Side-chain swaps in a minibinder against a Streptomyces peptidoglycan-binding protein

Our target is a peptidoglycan-binding domain-containing protein from Streptomyces.

Target sequence: MRPNAWKRTLATVAAVAGLAAGSLAGASAGVAAPADSAKSPSAAAAYPTCNSAKTVDAGTTYGTVRQPYYTGTGSRNCVMGIGARSAGVTRLQLNLNACYGRIGVHLTVDGVYGTNTSNAVKAVQRHVGVAADGIYGPMTRRSMNWDTSRLGCQNLGI

Starting minibinder: MEKIKVSEVDEKEEEWARERYGLGESVHLRKITVNGKTLFVAVKEDGAAEPYRWDEDFTDEELELFEEAIVKVVAEVKKELKEKQ

Backbone model:
Amino acid sequence: MRPNAWKRTLATVAAVAGLAAGSLAGASAGVAAPADSAKSPSAAAAYPTCNSAKTVDAGTTYGTVRQPYYTGTGSRNCVMGIGARSAGVTRLQLNLNACYGRIGVHLTVDGVYGTNTSNAVKAVQRHVGVAADGIYGPMTRRSMNWDTSRLGCQNLGI
Amino acid sequence: MEKIKVSEVDEKEEEWARERYGLGESVHLRKITVNGKTLFVAVKEDGAAEPYRWDEDFTDEELELFEEAIVKVVAEVKKELKEKQ
């Protein structure tokens, strides 16, 4: 396990044009959509805003990951969008830089969910095939790669 | 200075860390220490940061403190670079 693998990976992916072609995802995300862009079908609970980060067990093979969560419930079912400022945003920015440099993601790690972070999330959402609204939430969390303690970036479904 | 210390690396530490992690001259290296445990942070001029913490066990609390400190380090490096321009 060598830190240079990350650096070489980032440098190798500097020309990431088209890798994300999102072709599979476009079919899924764009067609479904049970997602209503304007309104949820009921007054279902809105997810709270993630405000911190926690360590999450990723199994024996991968070890752990760190993911945004909401301290009020302890749940990772939380969202972040433009205007968010917290340790949760910091964790997301670190993970985006770690796992998505190959598709051109390079974020200032400032803990502020601004336009640059929203655009990076959109790029990842297109890459993994979910709705590309620039808002981090549970669907994006479960679809994206997370930097594991033992084996680098993995798509874990968690 | 309670649980967190941010410092620049000394000459020997910098040479060691740059060799061990394959860091080029364009990254700005800083050291964060929490409870005697050390993490190196490489900060690029655009504010992208990569922590190097391979081989150490950190508690969840310590990781939270490191992540908080990384934001401050990025801000400090960016400020230093603007002042040199």

Every structure and every verdict on binding here is a computational prediction, untested by experiment.

We begin with Y21V + L63R + E64D + E67L, which is predicted to impair binding severely. In the starting binder, helix residues Leu63 and Glu67 rest against the target's Arg66, and Glu67 forms salt bridges with both Arg66 and Arg91. Binder Tyr21 and Glu64 only graze the target. The variant has no reliable pose, plausibly because it removes an acid and adds a positive charge beside those arginines. The starting design remains our template, the best so far.

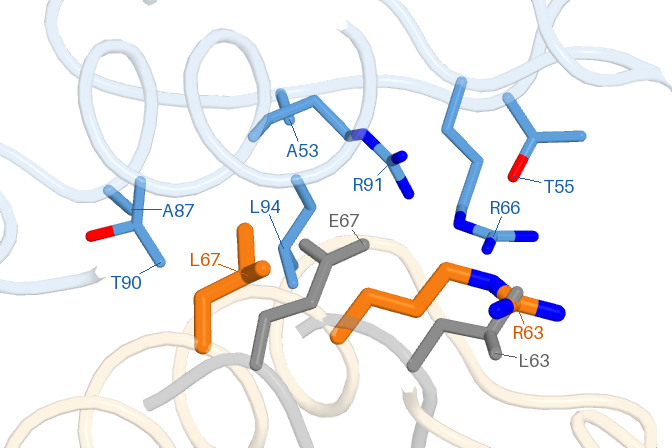
E67L and L63R near target Arg66 and Arg91, with old side chains gray, new ones orange and target residues blue. Only one of the repeated predictions is pictured each time, with dashes for its possible hydrogen bonds; some don't hold up in repeat predictions, and the text doesn't count them.

Round two, E50R + E64D, is predicted to improve binding. On a binder strand, Glu50 had no lasting contact, whereas Arg50 lies against the target's Ala98. On the helix, the shorter Asp64 makes a salt bridge to target Arg66 that glutamate did not. Binder Asp60 and Glu67 also gain packing on target Thr55 and Leu94, respectively. Either swap could be responsible, and both enter the template.

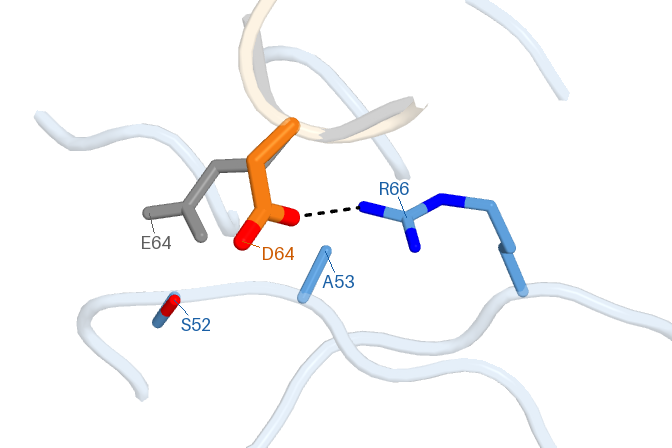
E64D beside target Ser52, Ala53 and Arg66.

Next, G47A + D64E is computed to be strongly unfavorable. The binder's strand residue Gly47 shared a backbone hydrogen bond with target Val109, while alanine packs against Thr108 instead. Restoring Glu64 gives up the new salt bridge, and binder Arg50 leaves target Ala98. With several contacts going together, we cannot blame one swap.

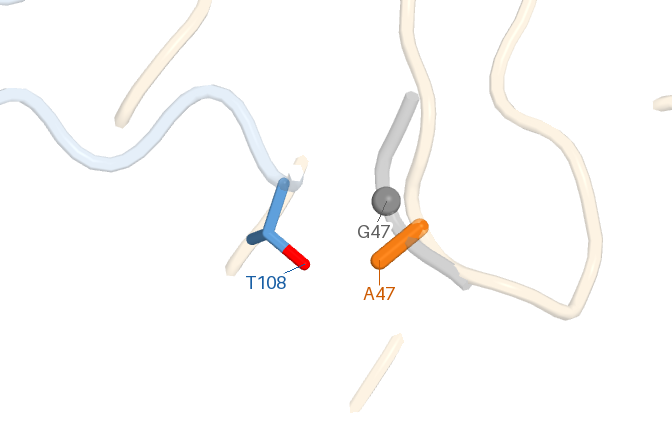
G47A next to target Thr108.

For D60R + E67Q, the prediction is again a large impairment, with no dependable pose. Binder Asp60 had hydrogen-bonded to the backbone and side chain of target Thr55 and paired with Arg66. Arginine reverses that charge, and glutamine cannot supply Glu67's salt bridges. Charge mismatch is the likely explanation.

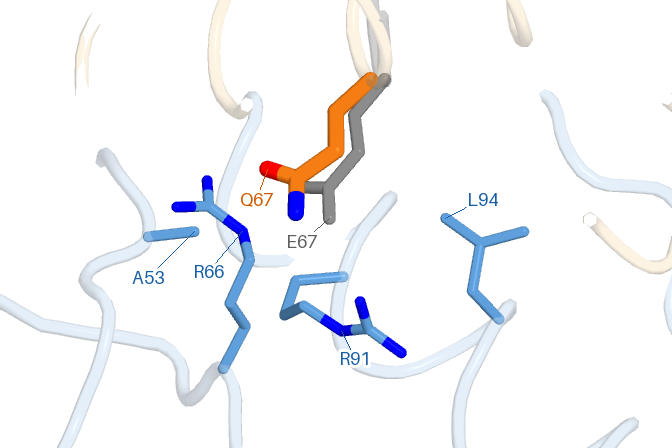
E67Q, with the variant laid onto the earlier pose, near target Arg66, Arg91 and Leu94.

L39M + A48S, in round five, is predicted to be neutral. Binder position 39 has no persistent target contact with either side chain. Ala48 only brushed the target, whereas Ser48 packs on His106 in a target loop, and the pose shifts. That extra contact brings no clear advantage, so the template stands.

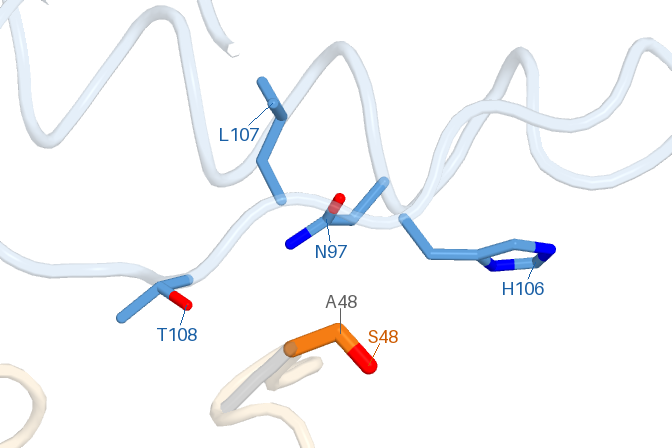
A48S, with the old binder laid onto the new pose, near target Asn97, His106, Leu107 and Thr108.

Now take R53F + V71M, predicted to be highly deleterious. The binder's strand position 53 makes no regular contact before or after. On the helix, Val71 sat against target Thr90 and Asp110. Methionine keeps both and reaches Val109, but the pose moves. The longer side chain may displace the helix, though the contacts alone do not explain the loss.

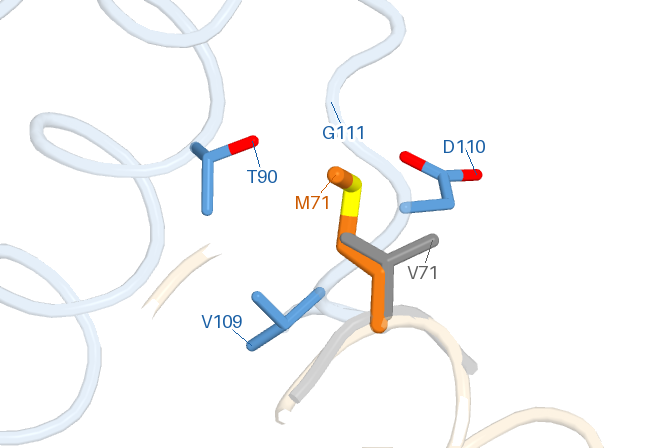
V71M, with the old binder laid onto the new pose, by target Thr90, Val109 and Asp110.

With D46S + A49P + L63G, predicted binding suffers heavily and no convincing pose emerges. Binder Asp46, in a loop, had a backbone hydrogen bond to target Thr108, Ala49 packed on Val109, and Leu63 on Arg66. Proline lacks a backbone NH and tends to disrupt strands, while glycine removes packing and destabilizes helices. Either could matter here.

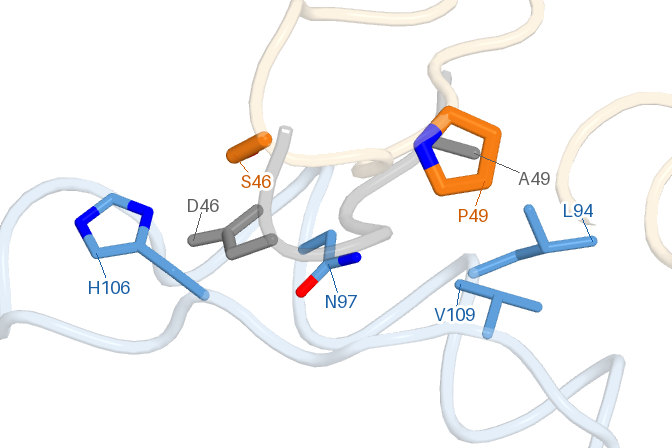
A49P and D46S with target Leu94, Asn97, His106 and Val109.

Round eight, D46S + V71F, is computed to be very unfavorable, and the placement is again uncertain. Serine could in principle keep binder Asp46's backbone bond, but a phenyl ring needs much more room than Val71 occupies against target Thr90 and Asp110. Crowding is a reasonable guess, although the serine may contribute.

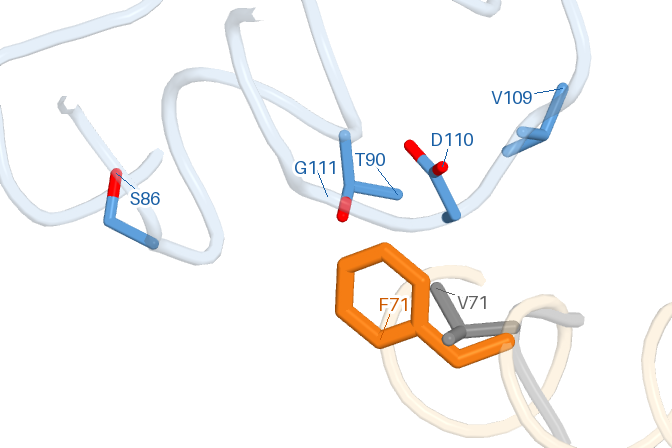
V71F, with the variant laid onto the earlier pose, near target Thr90, Val109 and Asp110.

D46T + G47N + D60W is predicted to impair binding greatly, leaving no trustworthy pose. The first two swaps alter the binder residues whose backbones held target Thr108 and Val109. The third puts a bulky, uncharged ring where aspartate engaged Thr55 and Arg66. Two separate anchors are probably disturbed at once.

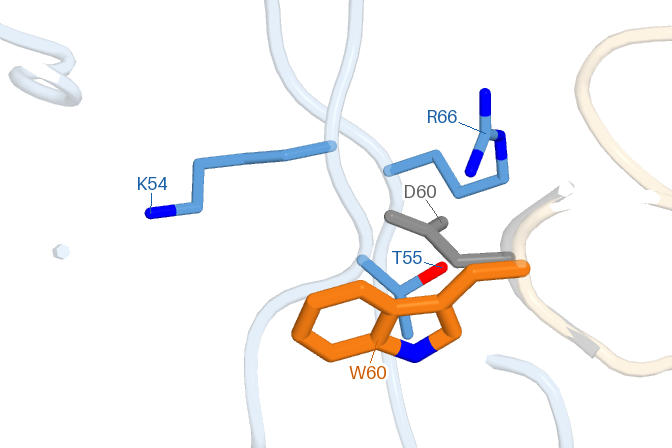
D60W facing target Lys54, Thr55 and Arg66.

Then comes L63K + D64L, with essentially no change in predicted binding. Binder Lys63 packs on target Arg66, as leucine did, and adds a hydrogen bond to Thr55, while Leu64 forfeits the salt bridge. In the shifted pose, binder Val71 gains target Val109 and binder Glu67 loses Leu94. Gains may offset losses, so Asp64's bridge looks dispensable in this setting. We keep the template.

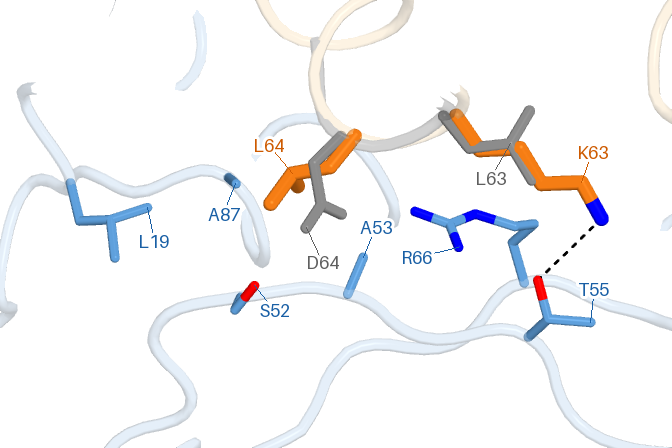
D64L and L63K, with the old binder laid onto the new pose, near target Ala53, Thr55 and Arg66.

In round eleven, D46H + D60S + L63F + D64E is predicted to be strongly deleterious. Binder His46 retains the backbone bond to target Thr108, and Phe63 still packs on Arg66. But the pose shifts, Ser60 scarcely reaches Thr55 or Arg66, and Glu64 makes no salt bridge. Losing the polar network around that arginine seems the likeliest cause.

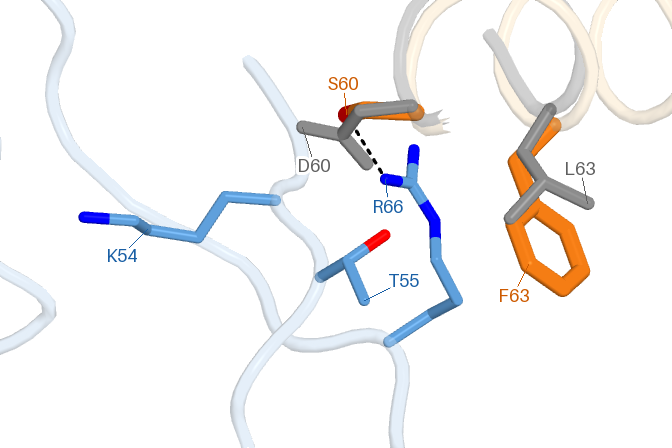
D60S and L63F beside target Lys54, Thr55 and Arg66.

F40L + P51A + D55S + L63Y is computed to be favorable. Binder positions 40 and 55 have no sustained target contact, and 51 still only skims Leu94. Tyr63 takes over leucine's packing on target Arg66, a natural partner for an aromatic ring.

The binder's strand also changes its grip. Ala49 gains a backbone hydrogen bond to target Asn97, Arg50 packs on that same residue, and on the helix Val71 reaches target Val109. Meanwhile, the Asp46 bond to target Thr108, the Gly47 bond to Val109 and Asp60's packing on Thr55 disappear. Removing the binder's proline may let the strand settle differently, but no swap is isolated. All four join the template.

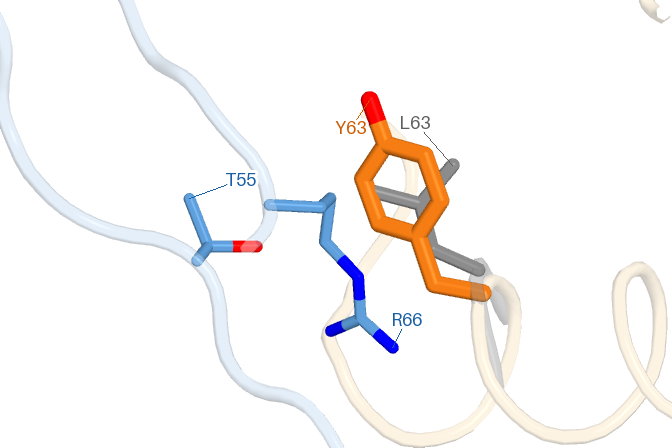
L63Y alongside target Thr55 and Arg66.

On this template, A49I + R50Q + A51V + E67Y is predicted to weaken binding sharply, and no pose can be assigned with confidence. The first three swaps remodel the binder strand that lay against target Asn97, Ala98 and Val109, adding branched side chains. Tyr67 cannot replace glutamate's two salt bridges. Both crowding and lost charge could contribute.

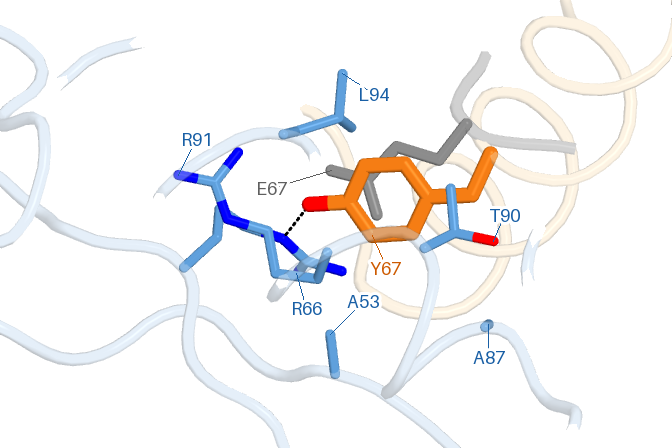
E67Y near target Arg66, Arg91 and Leu94.

Round fourteen brings D60H + E67R + V71K, computed to be deeply unfavorable and lacking a credible pose. The binder loses two acids that paired with target Arg66, and Arg67 would face like charges there and at Arg91. Lysine also replaces the compact Val71 against target Thr90, Val109 and Asp110. Repulsion from the arginines probably plays a part.

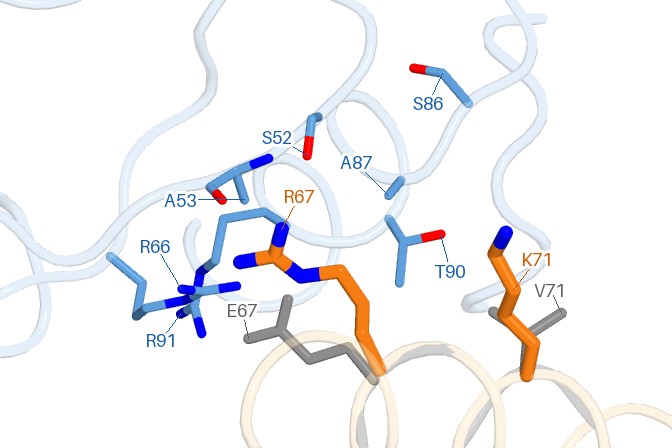
E67R and V71K, with the variant laid onto the earlier pose, near target Arg66, Thr90 and Arg91.

A49V + D60E + K78Y is predicted to impair binding by a wide margin. Binder Glu60 preserves aspartate's hydrogen bonds and salt bridge. Val49 keeps its contacts and adds a backbone bond to target Leu107 and packing on Thr108. However, Tyr78 loses the hydrogen bond that Lys78, on the binder helix, made to Thr108, and the pose shifts. These contacts do not readily account for so large a drop.

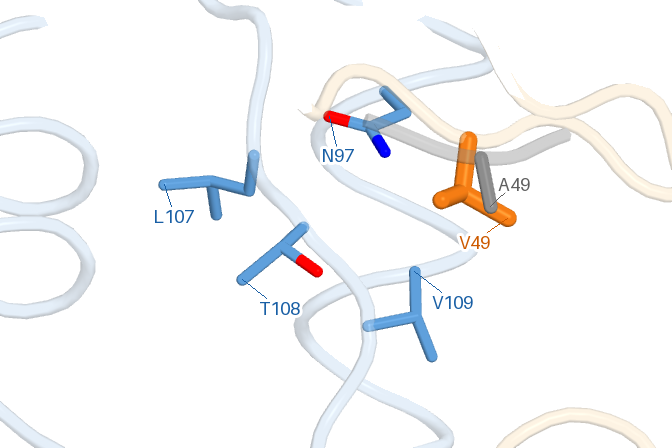
A49V, with the old binder laid onto the new pose, by target Asn97, Leu107, Thr108 and Val109.

For R50N + E67L + V71Q, the computed effect is markedly unfavorable. Binder Asn50 keeps target Asn97 but loses Ala98. In a shifted pose, Gln71 gives up Val109 and hydrogen-bonds to the target's Thr90 and Asp110 backbone. Leu67 packs on target Thr90 and Arg91 but makes no salt bridges. The new contacts apparently cannot make up for those lost.

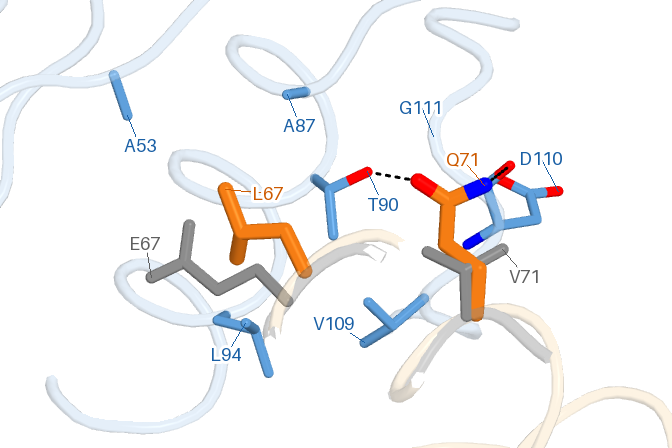
V71Q and E67L near target Thr90, Leu94, Val109 and Asp110.

Round seventeen, K44N + D64A + E67A, is predicted to be severely deleterious. The binder's strand position 44 goes from brushing target His106 to packing on Trp6. Ala64 has no stable contact, and Ala67 settles on target Ala87 and Thr90. The pose moves, and binder Val71 loses target Val109. Three salt bridges are gone, and since Asp64 was replaceable in round ten, Glu67 is the stronger suspect.

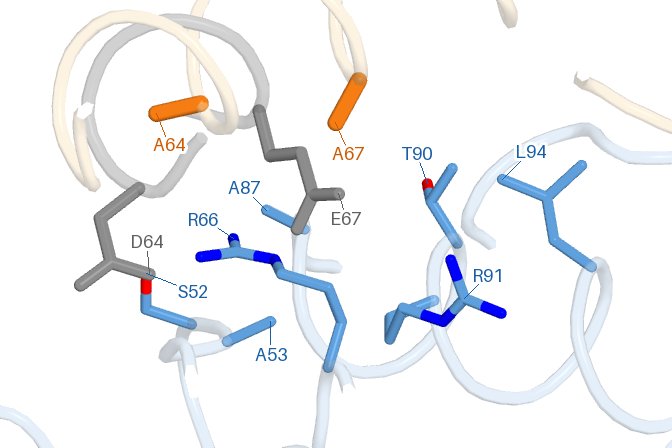
E67A and D64A near target Arg66, Ala87, Thr90 and Arg91.

E8L + G47A + A48S is predicted to be beneficial. The binder's loop position 8 makes no consistent target contact either way. In the template, Gly47 already has a backbone bond to target Thr108 and Ala48 already packs on His106. Ala47 and Ser48 keep both, so the contacts leave the gain unexplained. Notice that G47A was part of an unfavorable pair earlier, and A48S part of a neutral one, so their setting seems to matter. All three swaps are carried forward.

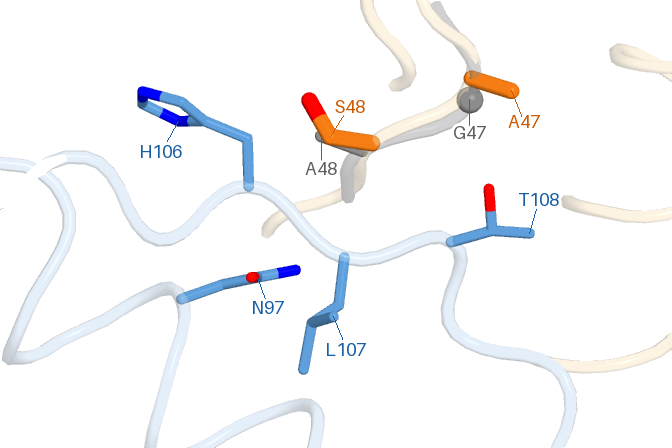
A48S and G47A beside target Asn97, His106, Leu107 and Thr108.

That gives us the best design overall, combining rounds two, twelve and eighteen. Its interface is modelled with confidence, and its predicted binding is far better than at the start.

Final minibinder: MEKIKVSLVDEKEEEWARERYGLGESVHLRKITVNGKTLLVAVKEDASARAYRWSEDFTDEEYDLFEEAIVKVVAEVKKELKEKQ

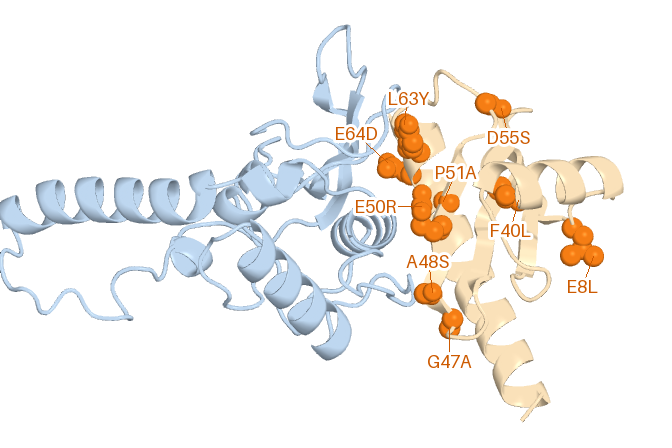
The whole final complex, with the target pale blue, the binder pale orange and side chains that differ from the start as orange spheres.

So what does this target want? Remembering that the swaps always came in groups, the predictions favor a binder helix that presents acids to the target's Arg66 and Arg91. Binder Asp60 ties Thr55 to Arg66, and Glu67 bridges both arginines. Every variant replacing either fared much worse, even the one with glutamate at 60. Binder Asp64 adds a further, more negotiable salt bridge, and position 63 suits a side chain that can pack on Arg66, such as tyrosine or leucine.

Farther along that helix, the predictions favor aliphatic packing, with binder Ile70 on target Leu94 and a compact Val71 against Thr90, Val109 and Asp110. On the binder strand, they favor small residues at 47 to 49, with backbone bonds to target Thr108 and Asn97 and packing on His106, followed by Arg50 lying across Asn97 and Ala98. They argue against neutralizing or reversing the charges at binder positions 60 and 67, enlarging 71, or putting proline or branched side chains at 49.